Side-chain swaps in an antibody Fv against a Bacillota phage regulatory protein

Target, the phage regulatory protein: MGDVELRKLRTKLGYTQETLGERIGVEQPYISRLENGEIEFMTIGKLKKLSHALQVHPVKLLEILLKEERKGKKNGCL

Starting Fv: VH: QVQLVQSGAEVKKPGASVKVSCKGSGYTFTDLPIHWVRQAPGQRLEWIGEILTLSGKAKYNQKFKGRVTLTVDISASTAYMELSSLRSEDTAVYYCARPIDFDVEVITEIWGQGTLVTVSS VL: DVVMTQSPLSLPVTPGEPASISCRSSQSLEVIKDINVLNWYLQKPGQSPQLLIYGASNRASGVPDRFSGSGSGTDFTLKISRVEAEDVGVYYCMQILQMPYTFGQGTKVEIK

Modelled complex:
């Protein structure tokens, strides 16, 4: 239940939230919110940039993000 | 069509500098970084560094620390690699490359044609 | 740095026969389950490298299906089911786990 695959992917590739944000043109809190399951305001454009940075196909990355969103809702952080 | 076109071959003396250009076309230049890779005669490929084309921030292989500078000119869709204090072992073909673009049907990397830099006395 | 080791370094083949190239990394390239950050390239004589396989097993666009990649963690294999004359050149694996990104020594495939 506690594994955040997006965070694991980021850290294994050597990014901090700040350096990943720099790569895709966002601030560190944007990455933090994604890792906490807050994806409602993500654009397809940002998804594509993240997929390039994380070396994962956009469809697989979206799958990961949707799983994080579901985890966030189960934790009662509505 | 997506392509990277590099500047022509250069012959340099030890101690000089060289600046290789890499012009991208057929895609949004600021969407993806540019990597630089070299290959000395008969040797493996060697990664030099990466530049984030939107921000101009670069990361370098520490082997080249202090001798290589990566820059971009966004308005010209062109990346540059400058290598200073040239030595004979810097004789190599220098490539620029754009990583995979997952946004399109054509999933591949794009490599420049290579620029031969010869360092001889 | 992550050390990439290829074998064999020279691979003479008969056209129509299979070929297999091994690549081993000094660190696991598996970043999450089933995601391995390893690429394979072919450099044909006198040409720039071209991407064949990304993510250990995914063919780049335009790459014939006789090329396949497999493996996970530290051990990876590129296979050519039936070698053709156009397949000659030097094959490289590359890790994209951490900078500096590093390549294997190369495997020269040539027709015997």
């Amino acid at each position: 239940m506690g594994d955040v695959e997006l965070r694991k992917l980021r850290t294994k590739l050597g990014y901090t939230q700040e350096t990943l944000g720099e790569r895709i043109g966002v601030e560190q809190p944007y990455i933090s919110r994604l890792e906490n399951g807050e994806i409602e305001f993500m654009t397809i454009g940002k998804l594509k940039k993240l997929s390039h940075a994380l070396q994962v196909h956009p469809v697989k990355l979206l799958e990961i993000l949707l799983k994080e969103e579901r985890k966030g809702k189960k934790n009662g952080c509505l | 069509q997506v392509q990277l076109v590099q500047s022509g071959a250069e012959v340099k003396k030890p101690g000089a500098s060289v600046k290789v250009s890499c012009k991208g076309s057929g895609y949004t230049f600021t969407d993806l970084p540019i990597h630089w890779v070299r290959q000395a005669p008969g040797q493996r490929l060697e990664w030099i560094g990466e530049i984030l084309t939107l921000s101009g921030k670069a990361k370098y292989n520490q082997k080249f620390k202090g001798r290589v500078t990566l820059t971009v000119d966004i308005s010209a869709s062109t990346a540059y690699m400058e290598l200073s204090s040239l030595r004979s072992e810097d004789t190599a073909v220098y490539y620029c490359a754009r990583p995979i673009d997952f946004d399109v049907e054509v999933i591949t990397e794009i490599w420049g044609q290579g620029t031969l830099v010869t360092v001889s006395s | 740095d992550v050390v990439m080791t290829q074998s064999p370094l020279s691979l003479p083949v008969t056209p129509g026969e299979p070929a297999s190239i091994s690549c081993r990394s000094s660190q696991s390239l598996e970043v999450i389950k089933d995601i391995n950050v390893l690429n394979w390239y072919l450099q044909k004589p006198g040409q720039s490298p071209q991407l064949l396989i990304y993510g250990a097993s995914n063919r780049a666009s335009g790459v014939p299906d006789r090329f396949s990649g497999s493996g996970s963690g530290t051990d990876f294999t590129l296979k050519i089911s039936r070698v053709e004359a156009e397949d000659v050149g030097v094959y490289y694996c590359m890790q994209i786990l951490q900078m500096p990104y590093t390549f294997g020594q190369g495997t020269k495939v040539e027709i015997k």

Binder residues carry HC (heavy chain) or LC (light chain), and unprefixed residues are the target's. Numbering is sequential along each chain.

The site is mostly helical. L9 and L13 offer hydrophobic surface beside K8 and K12, E22 and R23 form a charged patch, and K48 and H52 lead into a loop of Q55, V56 and H57. None of these binders has been made or assayed, so structures and binding effects alike are predictions.

1. With LC E30T/V31D, predicted binding comes out far weaker than for the starting design. In CDR-L1, LC V31 rests against L9, K12 and L13, while LC E30 only grazes K12. The variant has no reliable pose, but a carboxylate beside leucines plausibly costs too much desolvation. The start remains the current lead.

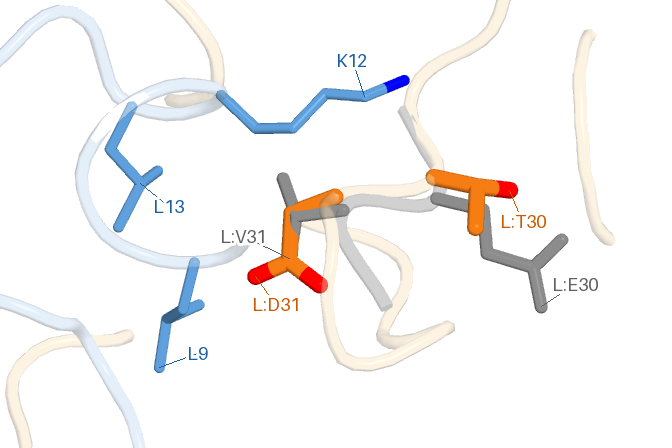
LC E30T/V31D overlaid on the earlier pose near L9, K12 and L13, with old side chains gray, new ones orange and target residues blue. Dashes in these pictures mark polar contacts in a single prediction; the text counts only contacts that most of the models share.

2. The modelled outcome of HC L52Y/K57H is a large loss of target engagement. In the lead's CDR-H2, HC L52 lies against R23 and HC K57 forms a salt bridge with E22. Histidine is shorter and mostly neutral, so it probably cannot keep that bridge, though the variant cannot be placed with confidence.

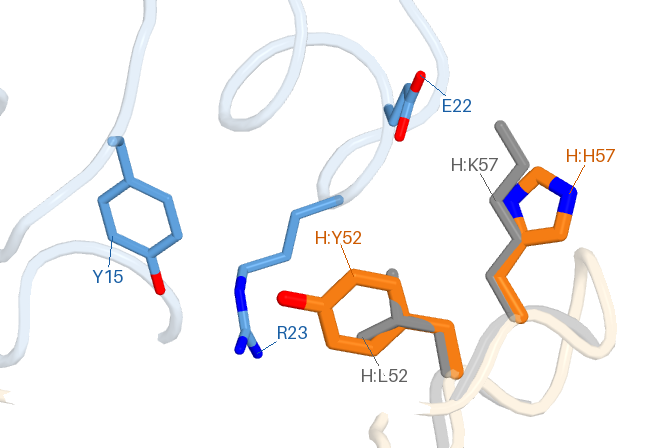
HC L52Y/K57H overlaid on the earlier pose, with Y15, E22 and R23.

3. Given HC L32N/LC I96T, affinity is expected to rise sharply. In CDR-L3, isoleucine simply leans on Q55, whereas threonine hydrogen-bonds to it through both side chain and backbone. In CDR-H1, asparagine gives up most of leucine's contact with H52. Satisfying the Q55 amide looks the likelier cause, although neither swap is tested alone. Both carry forward in the current lead.

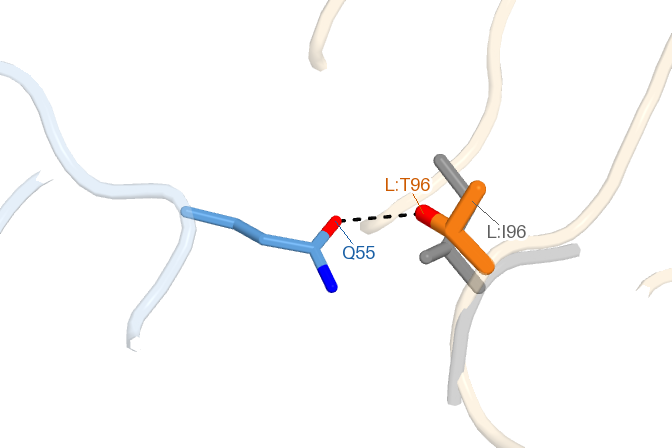
LC I96T beside Q55.

4. With HC D31Q/E50Y, computed binding is far weaker than for the current lead. HC D31 in CDR-H1 hardly reaches K49, but HC E50 in CDR-H2 makes a salt bridge with R23. No trustworthy pose emerges, and my main suspect is trading that charge partner for a bulky neutral ring.

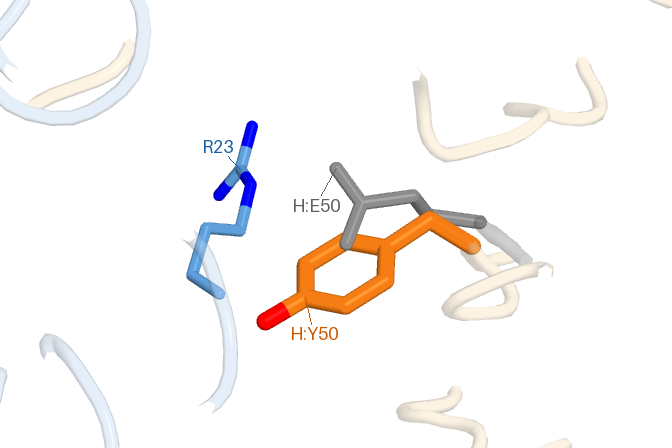
HC E50Y beside R23.

5. The predicted outcome of LC V31L/L97G is essentially no change. Leucine covers L9, K12 and L13 as valine does, and LC 97 in CDR-L3 stays marginal with or without a side chain. The LC E30 backbone gains a hydrogen bond to K12. The pair seems tolerated but is not kept.

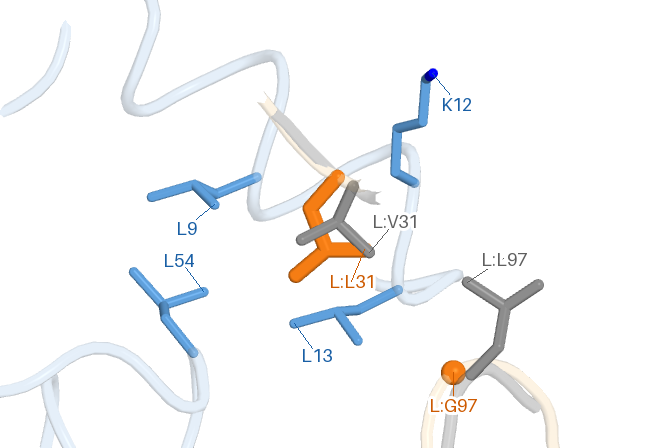
LC V31L/L97G with L9, K12, L13 and L54.

6. Given HC I100F/LC V31Y, affinity is expected to fall steeply. The tyrosine extends valine's reach to L54 and V56 and adds hydrogen bonds, while HC 100 in CDR-H3 goes from skimming H52 to bonding it through the backbone. However, HC D101 and HC F102 lose their own hydrogen bonds to H52. Disturbing that arrangement may outweigh the added contacts.

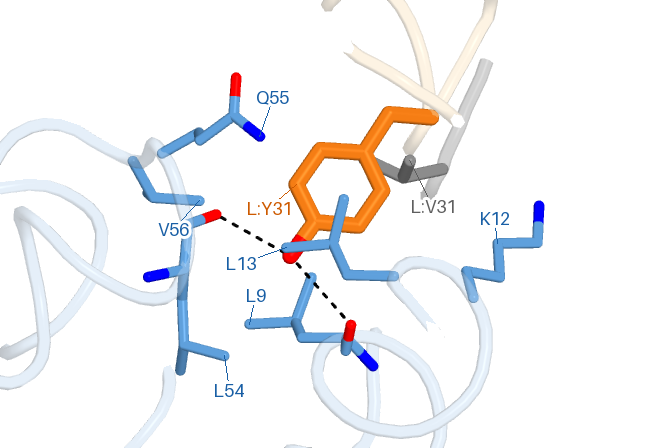
LC V31Y with L9, K12, L13, L54, Q55 and V56.

7. With HC N32K/F102H, modelled binding comes out weaker. HC F102 in CDR-H3 spans S51, H52 and Q55 through P58, with a backbone hydrogen bond to H52. Histidine keeps only V56, H57 and P58. The lysine adds packing against H52, but apparently not enough to offset a smaller, more polar ring.

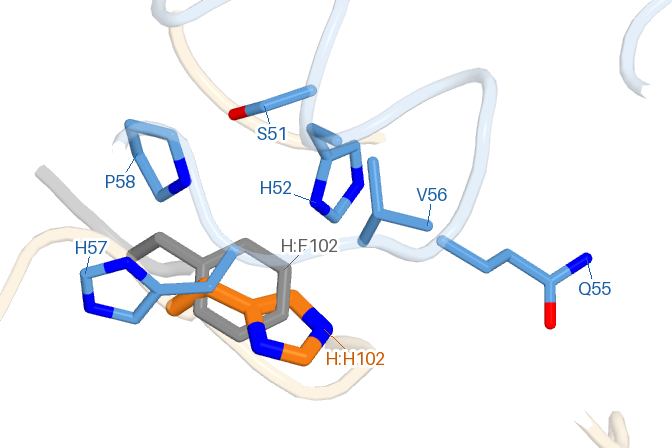
HC F102H with S51, H52 and Q55 through P58.

8. The computed outcome of HC D103Q/LC L97D is a large loss. Both CDR3 positions go from glancing to closer contact: glutamine lies against K48 and K49, and aspartate pairs with K12. Yet HC D101 and HC F102 again lose their hydrogen bonds to H52, which suggests those matter more than a new, exposed salt bridge.

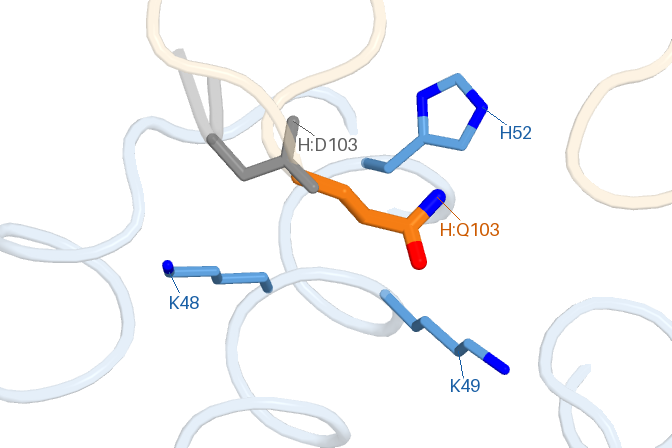
HC D103Q with K48, K49 and H52.

9. Given HC I100L/LC T96H, predicted affinity decreases. HC 100 stays peripheral, while histidine touches Q55 without threonine's hydrogen bonds. Since isoleucine also lacks them, I infer that LC 96 needs a small polar group in the proper geometry.

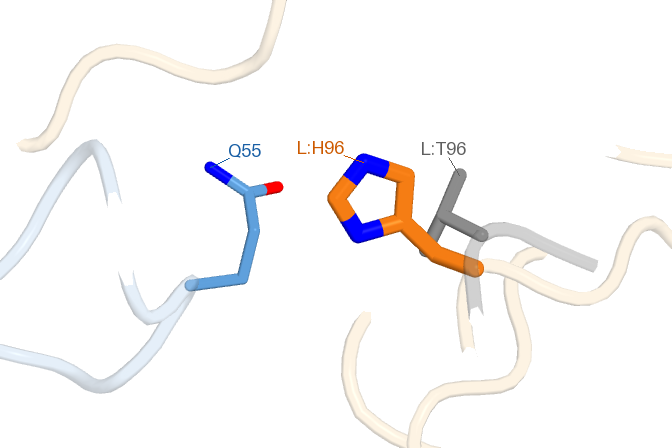
LC T96H beside Q55.

10. With HC F102S/LC I32L, binding is predicted to weaken. Serine abandons the surface from S51 to P58, just brushing K48, and the pose shifts. In CDR-L1, leucine keeps E5 and L9 and adds K8. Losing the aromatic anchor is the more plausible cause.

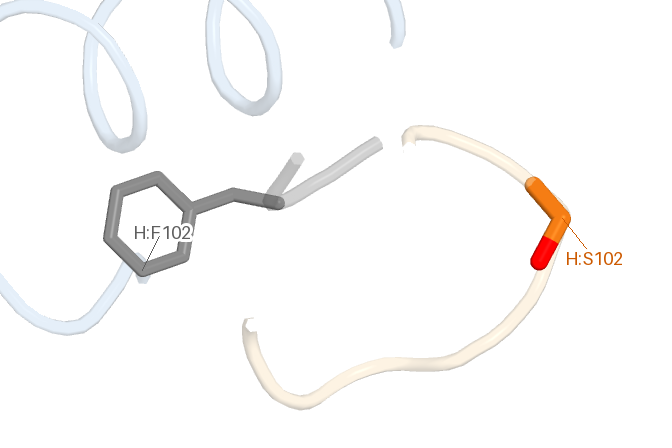
HC F102S, with the old binder overlaid on the new pose.

11. The modelled outcome of HC F102M/LC E30Q is a large loss. LC E30 is only at the fringe of K12, so suspicion falls on flexible methionine replacing a flat, broadly packed ring. With no dependable pose, contacts cannot explain why this fares worse than the serine variant.

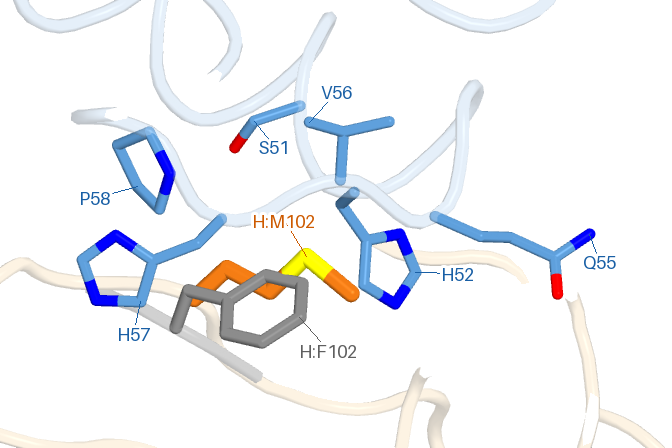
HC F102M with S51, H52 and Q55 through P58.

12. Given HC F102Y/LC V37Y, affinity is expected to increase. HC Y102 keeps the backbone bond to H52 and the packing on H52, V56, H57 and P58, though not on S51 or Q55. In CDR-L1, where valine meets only Q55, LC Y37 also reaches L9 and L13 and hydrogen-bonds to the L54 backbone. Nearby, LC I32 gains I64. Bridging these parts of the site may explain the gain, and this variant becomes the current lead.

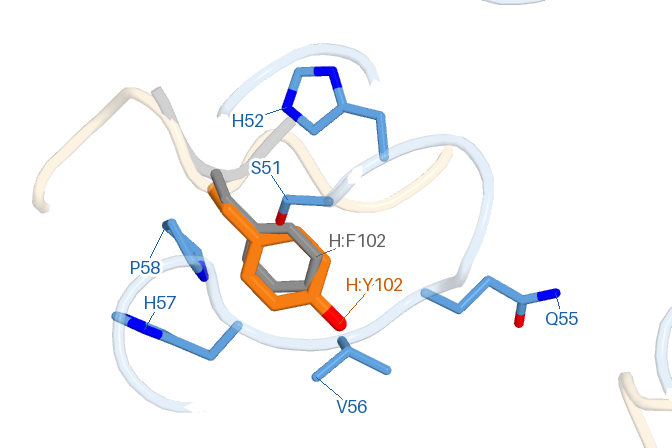
HC F102Y with S51, H52 and Q55 through P58.

13. With LC I32M/Y37F, computed binding comes out far weaker than for the new lead. Phenylalanine preserves the ring's packing but has no hydroxyl for L54. Methionine keeps E5 while losing isoleucine's contacts with K8, L9 and I64. Either loss, or both, could be responsible.

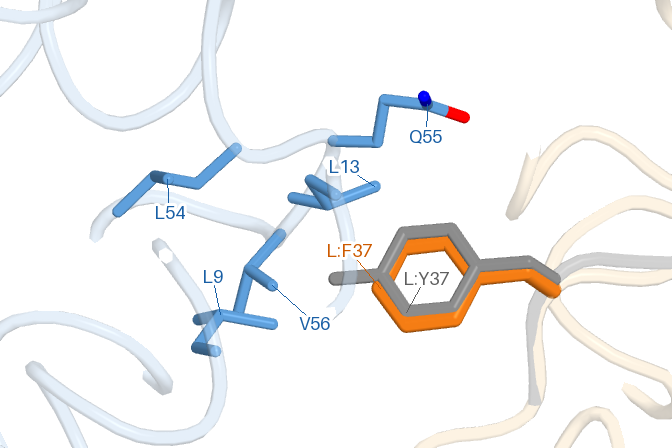
LC Y37F with L9, L13, L54, Q55 and V56.

14. The predicted outcome of HC D31S/LC Y37V is a loss. HC 31 scarcely meets H52 either way, whereas valine retreats to Q55 alone, giving up L9, L13 and the L54 bond. The salt bridge from HC D103 to K48 also goes. This supports a role for LC Y37 without quite isolating it.

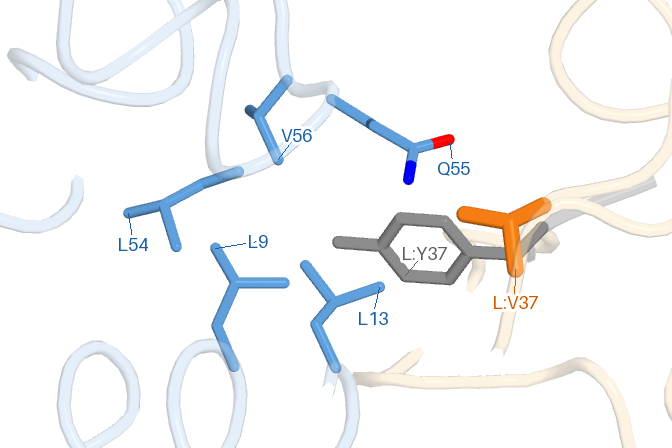
LC Y37V with L9, L13, L54, Q55 and V56.

15. Given HC N32Y/LC V31I, affinity is expected to drop. Tyrosine settles against H52, which asparagine hardly reaches, and isoleucine adds L13 to valine's K8, L9 and K12. Meanwhile LC Y37 loses L9, LC I32 loses K8, and HC D103 loses its K48 salt bridge. The extra bulk may displace useful neighbours.

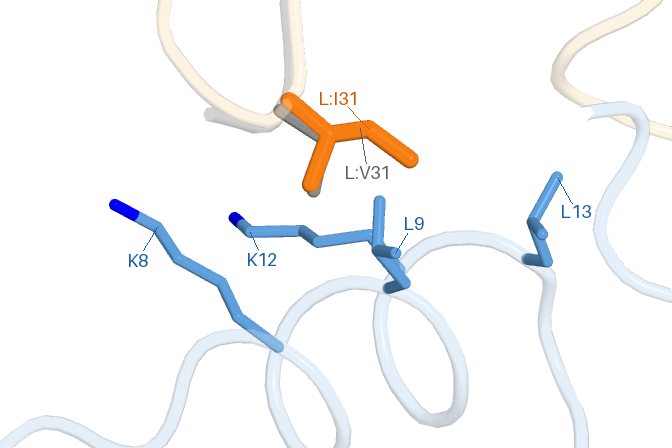
LC V31I with K8, L9, K12 and L13.

The best design overall is variant 12, which carries HC L32N/F102Y and LC V37Y/I96T and is predicted to bind far better than the start.

Final Fv: VH: QVQLVQSGAEVKKPGASVKVSCKGSGYTFTDNPIHWVRQAPGQRLEWIGEILTLSGKAKYNQKFKGRVTLTVDISASTAYMELSSLRSEDTAVYYCARPIDYDVEVITEIWGQGTLVTVSS VL: DVVMTQSPLSLPVTPGEPASISCRSSQSLEVIKDINYLNWYLQKPGQSPQLLIYGASNRASGVPDRFSGSGSGTDFTLKISRVEAEDVGVYYCMQTLQMPYTFGQGTKVEIK

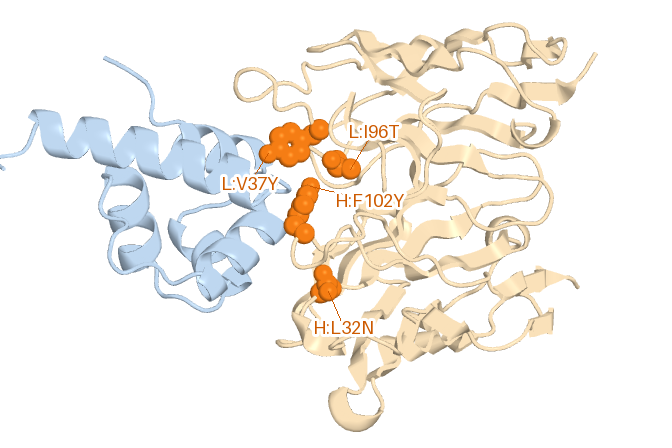
The final complex, with the target pale blue, the binder pale orange and side chains that differ from the start as orange spheres.

The predictions favor an interface centred on H52 through P58. That means phenylalanine or tyrosine at HC 102, HC D101 hydrogen-bonded to H52, threonine at LC 96 for Q55, and tyrosine at LC 37 linking the L54 backbone to L9 and L13. Around L9 they favor aliphatic residues, with valine (or perhaps leucine) at LC 31 and isoleucine at LC 32. At the edges they favor complementary charges: HC E50 for R23, HC K57 for E22 and HC D103 for K48.

Because the swaps come in pairs, the warnings are inferences. Avoid aspartate or a large ring at LC 31, bulk at HC 32 or LC 96, and removal of the CDR-H2 charges. Be wary, too, of any swap that gains contacts at the expense of the existing CDR-H3 hydrogen bonds to H52.